# Mutating a nanobody against a Tetrahymena monooxygenase family protein

The surface this nanobody covered was made of helices, an adjoining loop and a β-strand, with a hydrophobic patch between helices and strand and lysines off to one side. It belongs to an antibiotic biosynthesis monooxygenase family protein from Tetrahymena thermophila.

Target sequence: MADQKLRIVATIKVKPESRDQNLVNAFKALVEETKKEEGNISYILHNDVKDPNTFVFVEEWRSPADIEKHMKSPHFTGFVGKLKAHLVAAPQIVTIRPLL

Starting nanobody (VHH): QVQLQESGGGLVQAGGSLRLSCAASGGNFEEYNMAWFRQAPGKAREFAAGIGPVGGYTDYEDSVKGRFTISRDNAKNTMYLQMNSLKPEDTAVYYCAAFRIYSDGGGIYIDLDDYWGKGTQVTVSS

The two are predicted to dock like this:
């Protein structure tokens, strides 16, 4: 059971002109819906301390299957659609587990 | 890579209707999330409506909700935007876009093809 847990670090860079309260509200909505998912252990959005246009999700999930359910959810897929025009590049996403 | 072509734009009176089409080729259309964006004169390109694969989602920007309906026909590889009760502020170039999101053993892959269609002009006269 504990061996199925996975963590995700997702880095999202937005265009400077897109960095406003509407964008932050879209992130907030995604976080609120994601935390309702049974398989979500944690889901925390961070800002880079030196670059306000860089956002980092640090996430923990119960299993790979729960990540797959999240990826198909309306709140996630809708968020990606809304964000598409605001991105500098595709998000960098790594899925990880503790090494040590 | 998917290729996208919009059609159906034109000039219409306020209160009128238009139906936009986005034909897709060069990929598995049914796997894509699709979206319409619009760019009004002097403004940034903004999300208008989105639709997921079969059994997925529809989503609308607040200013078009209730007036616009997004749909898709996977047999024809085509997405549509039915625009009713059009207003002068709906005047814009409308672009279709596609993206895929998939997972593999907990890995996450987002394919944000840089393809936008060339756009189709919608002009709503007052």
């Amino acid at each position: 059971m504990a061996d199925q847990k996975l963590r995700i670090v997702a880095t999202i860079k937005v265009k400077p002109e897109s960095r406003d309260q509407n964008l932050v509200n879209a992130f907030k909505a995604l976080v609120e819906e994601t935390k309702k998912e049974e398989g979500n252990i944690s889901y925390i959005l961070h800002n880079d301390v030196k670059d306000p246009n860089t956002f980092v999700f640090v996430e923990e999930w119960r299993s790979p299957a729960d990540i797959e359910k999240h990826m198909k959810s309306p709140h996630f897929t809708g968020f990606v659609g809304k964000l598409k025009a605001h991105l500098v590049a595709a998000p960098q996403i790594v899925t990880i587990r503790p090494l040590l | 890579q998917v290729q996208l072509q919009e059609s159906g734009g034109g000039l219409v009176q306020a209160g009128g209707s238009l139906r936009l089409s986005c034909a897709a080729s060069g990929g598995n259309f049914e796997e894509y999330n699709m979206a319409w964006f619009r760019q009004a004169p002097g403004k940034a390109r903004e999300f208008a409506a989105g639709i997921g694969p079969v059994g997925g989602y529809t989503d609308y920007e607040d200013s078009v909700k209730g007036r616009f309906t997004i749909s898709r026909d996977n047999a024809k590889n085509t997405m549509y935007l039915q625009m009713n009760s059009l207003k002068p502020e709906d005047t814009a170039v409308y672009y279709c876009a596609a993206f895929r999101i998939y997972s593999d053993g907990g890995g996450i892959y987002i394919d944000l093809d840089d393809y936008w269609g060339k756009g189709t002009q919608v002009t709503v006269s007052s």

Nothing here was measured; all structures and outcomes are predictions. Residues are numbered sequentially along each chain, not by an antibody scheme.

At the start, CDR3 residues I101, I108 and I110 covered the target's hydrophobic patch around M71, F76, V80 and I93. In CDR2, Y57 lay against a target helix and D59 paired with target K82. Framework residues F37, F47 and W116 met the target's G81 to A85 stretch. Each mutant was made from, and compared with, the best design so far, called the parent sequence.

## F99→Y/I108→W

In CDR3, F99 rested on target V80 and G81, while I108 touched target I8, I67, M71 and I93. The double mutant was predicted to bind better and became the parent sequence.

Y99 kept the ring contacts and added hydrogen bonds to the target backbone at T77 and G81. W108 lay across target I67, E68 and M71, although binder G106 lost its hydrogen bond to target T95. The new hydroxyl plausibly anchored the loop to the helix, but neither mutation was tested alone.

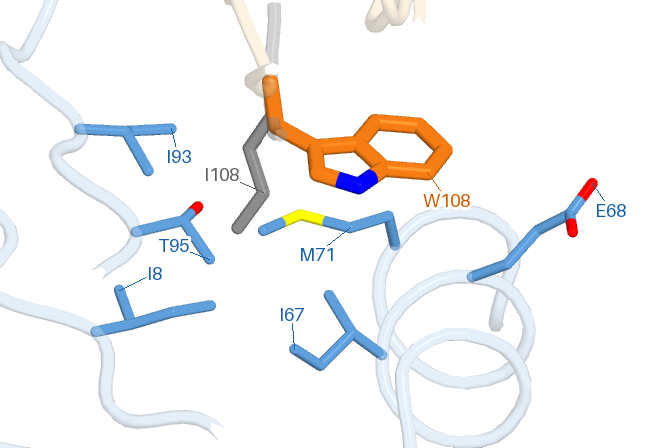
I108→W, with the old side chain gray, the new one orange, and target I8, I67, E68, M71, I93 and T95 blue. The close-ups each come from a single predicted structure, whose polar contacts are dashed; a bond that most other predictions lack is treated as absent in the text.

## N33→D/I110→L

N33 in CDR1 only grazed target T77, whereas I110 in CDR3 sat against target V80, P91 and I93. The calculation strongly disfavored this pair.

The mutant could not be placed reliably on the target. Added charge or altered branching could each be responsible, even though both side chains kept their size.

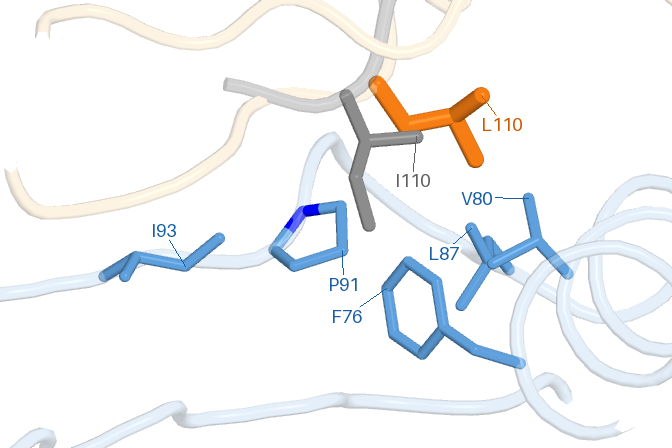
I110→L among target F76, V80, L87, P91 and I93.

## N33→G/W108→I

This mutant removed the binder side chain near target T77 and restored isoleucine where W108 met target I67, E68 and M71. It came out behind in the prediction.

I108 regained target I93 but left E68, G33 had no consistent partner, and binder Y99 lost its hydrogen bond to target G81. New contacts from binder S103 to target E68 and M71 apparently did not compensate.

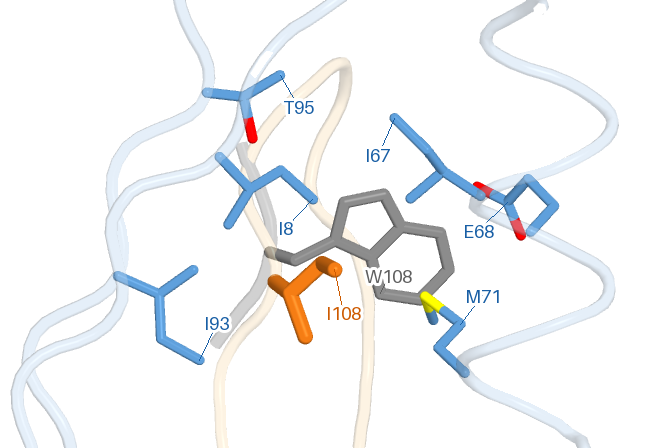
W108→I with target I8, I67, E68, M71, I93 and T95.

## Y57→R/I110→T

Y57 in CDR2 covered target P74, T77 and G78 and hydrogen-bonded to the T77 backbone; binder I110 touched target V80, P91 and I93. The mutant was expected to be a much weaker binder.

R57 retained only target P74, and T110 only V80. Binder I101 also lost target M71, and W108 lost target I67. A smaller, polar residue at 110 probably suited the hydrophobic patch poorly, though the arginine may have contributed.

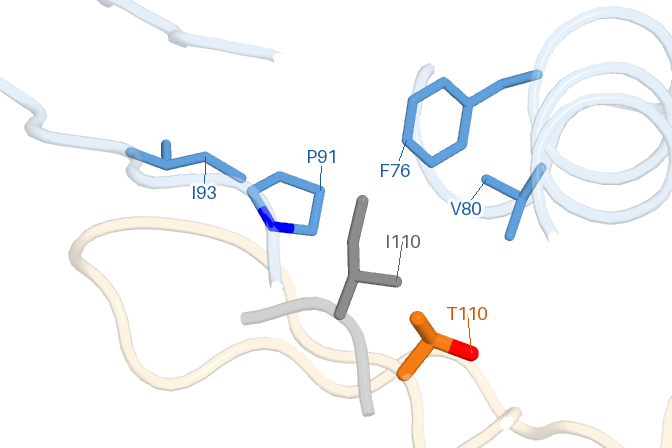
I110→T beside target F76, V80, P91 and I93.

## A98→N/W108→R

A98 in CDR3 made marginal contact with target K84, and W108 lay on target I67, E68 and M71. The prediction came out about level, so the parent sequence stayed.

N98 remained peripheral. R108 reached target I8, M71, F76 and I93 and formed a salt bridge with target E59. Binder G106 regained its bond to target T95, but I110 and L112 lost contacts with the target's P91, A90 and K84. The gains and losses may have cancelled.

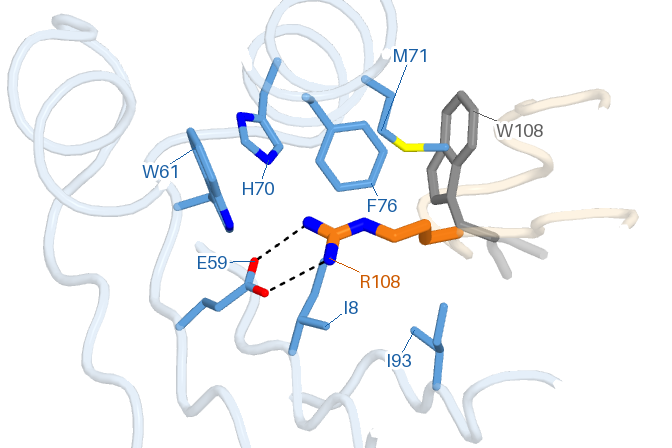
W108→R with target I8, E59, W61, H70, M71, F76 and I93.

## N33→H

Histidine replaced the CDR1 asparagine that brushed target T77. This single mutation was predicted to bind far worse.

No dependable model of the complex emerged. Such a faint contact does not explain the loss; perhaps the asparagine supported the nanobody's own loop structure.

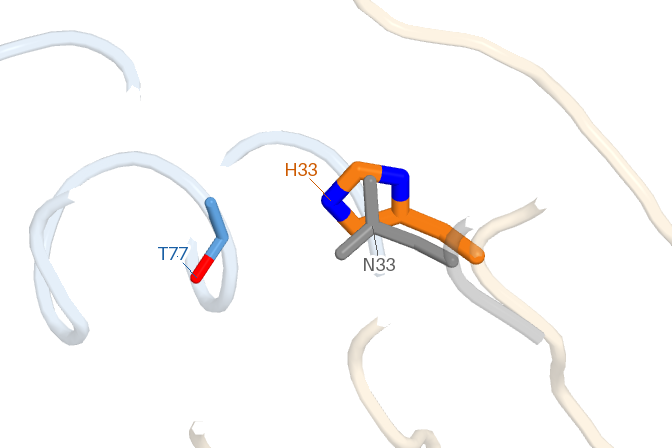
N33→H next to target T77.

## Y99→R/Y115→F

Binder Y99 lay on target T77, V80 and G81 and hydrogen-bonded to that helix's backbone, while Y115, also in CDR3, skimmed target K84. The pair was predicted to destabilize the complex greatly.

The binding geometry was too uncertain to read. Losing the well-connected Y99 seems the likelier cause, although the two effects were not separated.

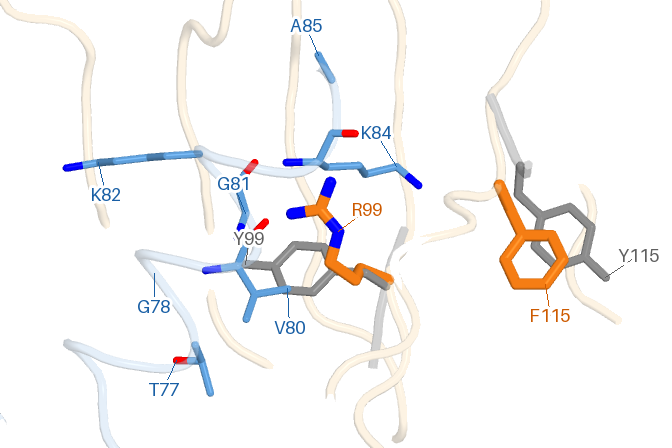
Y99→R/Y115→F laid onto the parent sequence's pose, with target T77, G78, V80, G81, K82, K84 and A85.

## N33→S/W108→F

Serine replaced binder N33, at the fringe of target T77, and a smaller ring replaced W108, which touched target I67, E68 and M71. The mutant was disfavored by the calculation.

F108 reached target I8, I67, M71, F76 and I93, while S33 made no lasting contact. However, binder Y99 lost its bond to target G81, and I110 and L112 let go of target P91 and A90. Broader packing in one place may have come at the expense of the rest of CDR3.

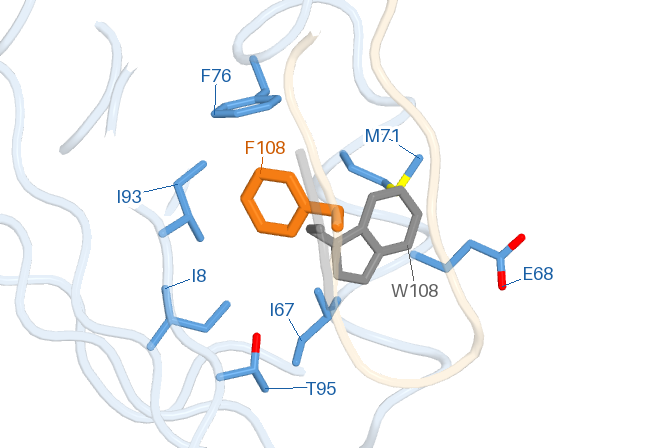
W108→F with target I8, I67, E68, M71, F76, I93 and T95.

## D59→T/Y99→S

D59 in CDR2 formed the salt bridge with target K82, and Y99 held the target helix at T77, V80 and G81. This mutant fell far behind in the prediction.

It had no trustworthy docked arrangement. Threonine lacks the charge, and serine's hydroxyl cannot reach as far as tyrosine's, so two anchors were probably removed together.

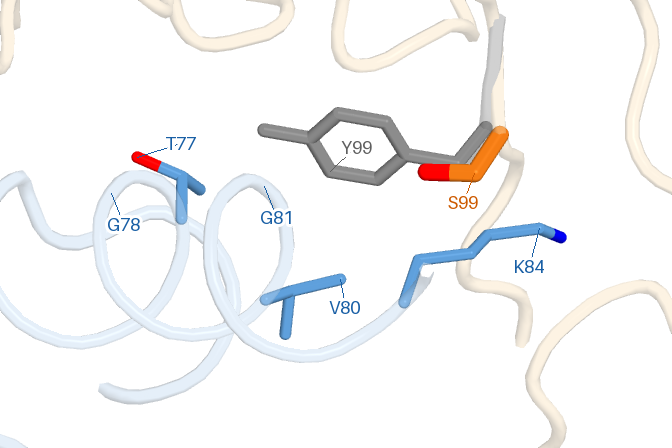
Y99→S with target T77, G78, V80, G81 and K84.

## P53→S/Y57→H

Both mutations were in CDR2, where P53 had no regular target partner and Y57 touched target P74, T77 and G78, bonding to the T77 backbone. The mutant was expected to be a much stronger binder and became the parent sequence.

S53 still made no consistent contact, and H57 kept only target P74, so the contacts do not explain the gain. Replacing proline may have relaxed the loop, or the smaller ring may have fitted more easily.

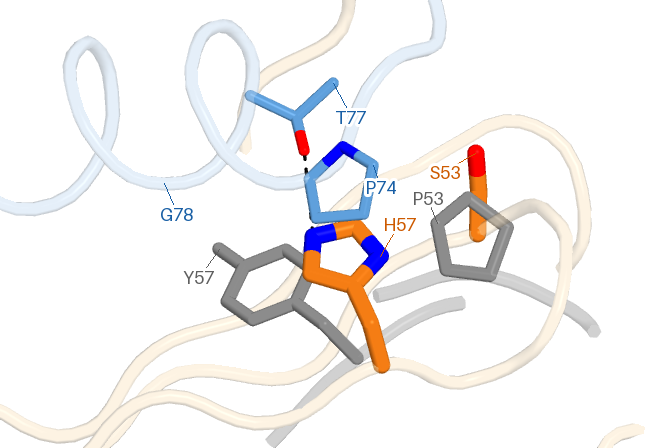
P53→S/Y57→H with target P74, T77 and G78.

## N33→Q

Binder N33, still in glancing contact with target T77, was lengthened by one methylene. The calculation heavily disfavored the change.

No reliable complex was obtained. Because glutamine keeps the amide, the position seems to depend on asparagine's exact geometry as well as its polarity.

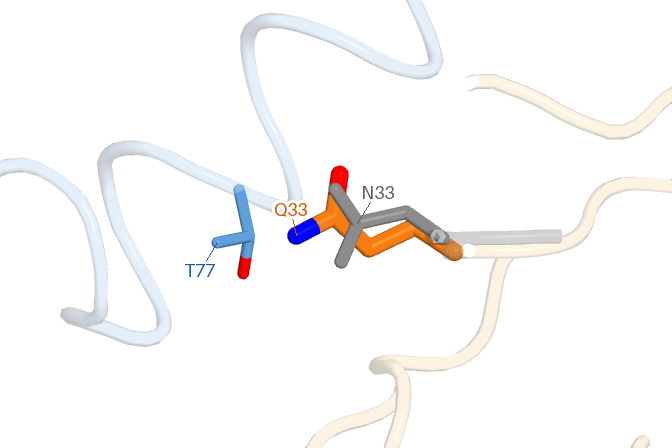
N33→Q next to target T77.

## G107→N

G107 in CDR3 scarcely reached T95 on the target strand. Asparagine there was predicted to stabilize the complex, and it was carried forward.

N107 hydrogen-bonded to both the backbone and the side chain of target T95. This mutation was made alone, so the gain belongs to it, probably because an amide can satisfy exposed polar groups along a strand.

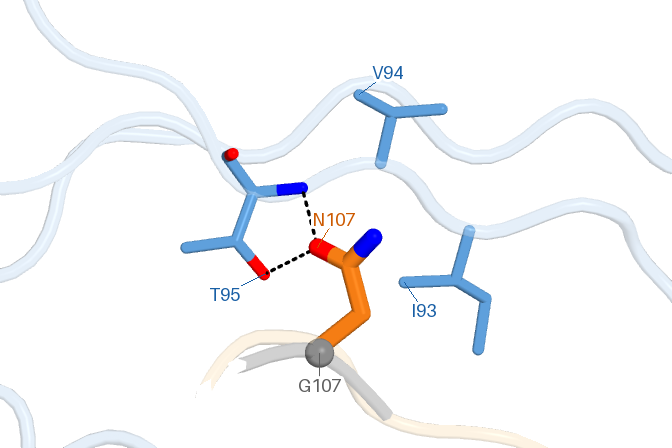
G107→N beside target I93, V94 and T95.

## Y99→I

Binder Y99 rested on target V80 and G81 and bonded to the backbone of T77 and G81. The isoleucine mutant was predicted to bind worse.

I99 touched only target K84. Binder N33 and I110 gained contacts with target T77 and F76, respectively, but hydrophobic bulk apparently could not replace a ring tipped with a hydroxyl.

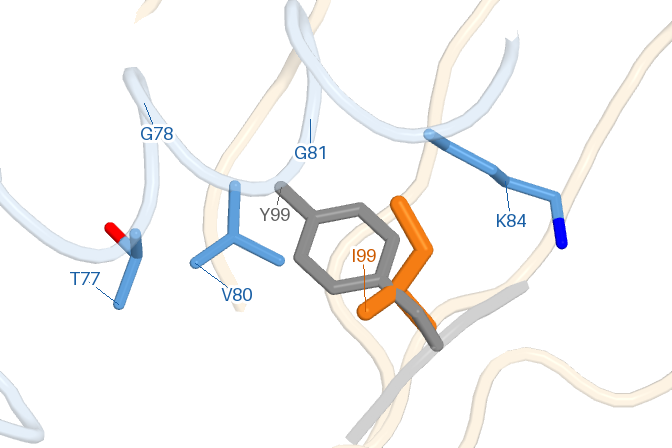
Y99→I with target T77, G78, V80, G81 and K84.

## D59→S/D113→E

Binder D59 paired with target K82, and D113 in CDR3 used its backbone to hydrogen-bond to target K84. Changing both was predicted to destabilize the complex.

S59 merely grazed target G78, and E113 was left with a faint contact to K84. Weakening the hold on both lysines is the likely explanation.

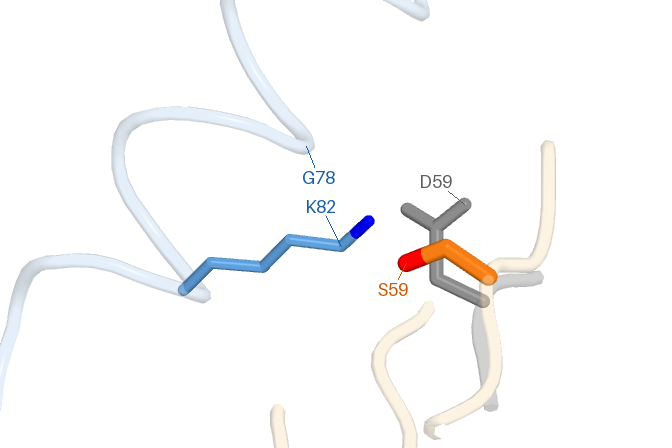
D59→S with target G78 and K82.

## D59→H/L112→E

This mutant altered D59, the partner of target K82, and L112 in CDR3, which leaned on target K84 and A90. It was expected to be a weaker binder.

H59 shifted to target P74 and G78, and E112 kept only A90. The glutamate formed no salt bridge with nearby target K84, so it probably did nothing to offset the lost charge pair.

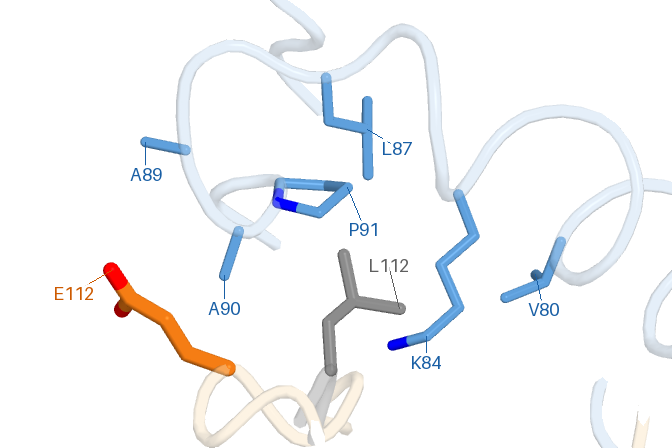
L112→E with target V80, K84, L87, A89, A90 and P91.

## N107→Q/I110→T

Binder N107 hydrogen-bonded to target T95, and I110 covered target V80, P91 and I93. The mutant came out far behind in the prediction.

Q107 only skimmed the strand, and T110 held just target V80. As in the earlier T110 mutant, binder I101 lost target M71. That repetition suggests I110 helped seat the loop, while glutamine may have been too long for asparagine's bonds.

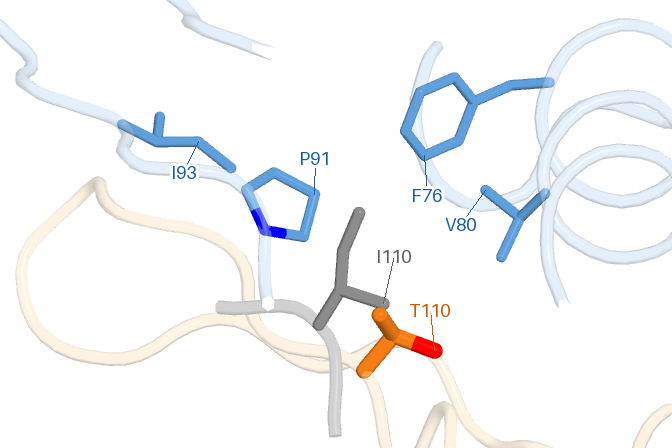
I110→T among target F76, V80, P91 and I93.

## N33→F/Y99→R

Phenylalanine replaced binder N33 near target T77, and arginine replaced Y99, which contacted target T77, V80 and G81. The pair was predicted to bind much worse.

No credible placement was found. Both positions had been sensitive to single mutations, so either could have caused the loss.

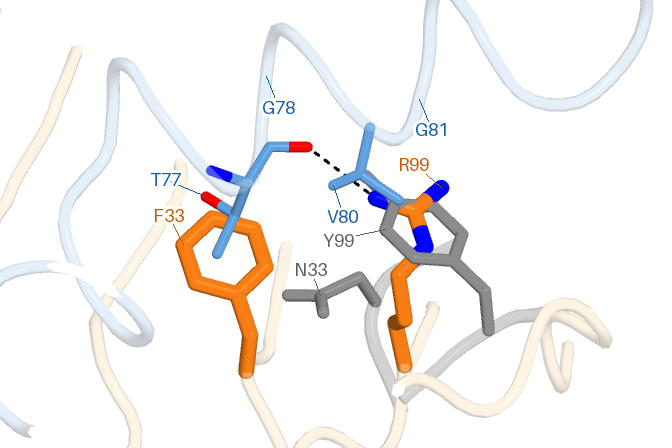
N33→F/Y99→R with target T77, G78, V80 and G81.

## Y99→T/G106→L

Within CDR3, Y99 bonded to the target backbone at T77 and G81, and G106 lightly brushed target T95. The calculation strongly disfavored this mutant.

T99 touched target V80 and K84 without those hydrogen bonds, and L106 gained no real contact. Binder A98 picked up a backbone bond to target K84, apparently too little to make up for the tyrosine.

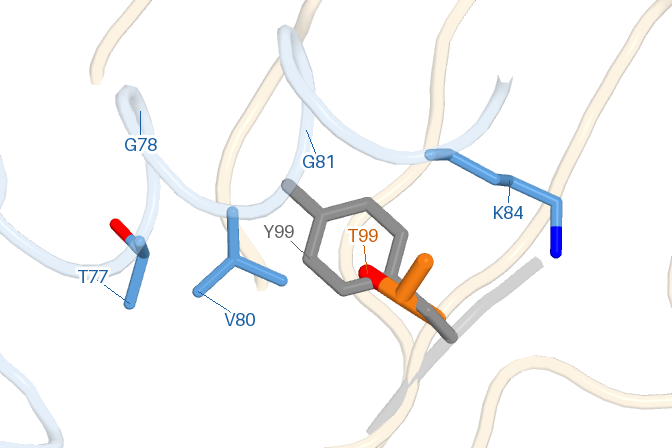
Y99→T with target T77, G78, V80, G81 and K84.

## D59→K/W108→Y

This mutant reversed the charge facing target K82 and changed the binder ring lying on target I67, E68 and M71. It came out behind in the prediction.

K59 settled against target G78, and binder E61 took over the salt bridge with K82. Y108 lost target E68, and binder I101 lost target V80. Charge repulsion and reduced ring coverage could both have contributed.

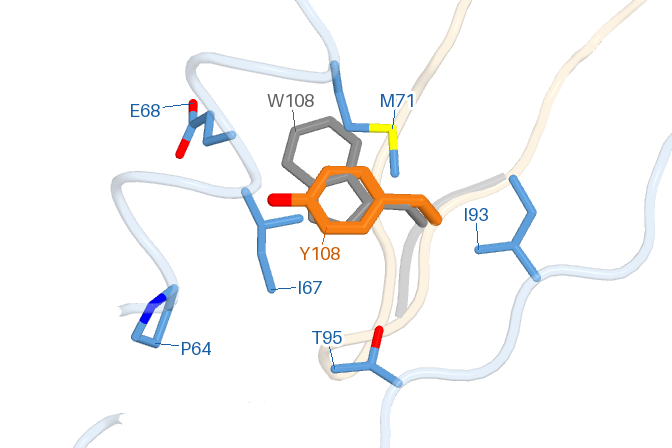
W108→Y with target P64, I67, E68, M71, I93 and T95.

## The final design: P53→S/Y57→H/F99→Y/G107→N/I108→W

The best design overall was the parent sequence established by G107→N. It was predicted to bind far better than the starting nanobody, with a confidently modelled interface.

Final sequence: QVQLQESGGGLVQAGGSLRLSCAASGGNFEEYNMAWFRQAPGKAREFAAGIGSVGGHTDYEDSVKGRFTISRDNAKNTMYLQMNSLKPEDTAVYYCAAYRIYSDGGNWYIDLDDYWGKGTQVTVSS

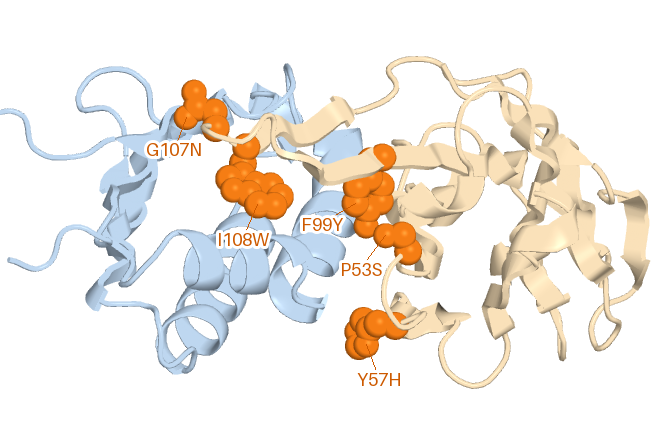
The whole final complex, with the target pale blue, the binder pale orange and side chains that differ from the start as orange spheres.

## What this target wants from a binder

The predictions favored a hydrophobic CDR3 core, with I101, W108 and I110 spread over the target's I67, M71, F76, V80 and I93. Arginine at 108 held level in one double mutant, whereas mutants carrying isoleucine, phenylalanine or tyrosine there fell behind, always alongside another mutation.

Around that core, they favored polar groups with a particular reach: binder Y99 to the target backbone at T77 and G81, N107 to target T95, and an acidic D59 to target K82. Binder L112, D113 and the framework aromatics covered the region around target K84. In CDR2, S53 and H57 were favored as a pair, for reasons the contacts left open.

The calculations argued against replacing binder Y99, removing the charge at 59, or putting threonine at 110. Every mutant that changed N33 also fell behind, so a residue that hardly contacts the target should not be assumed free to vary.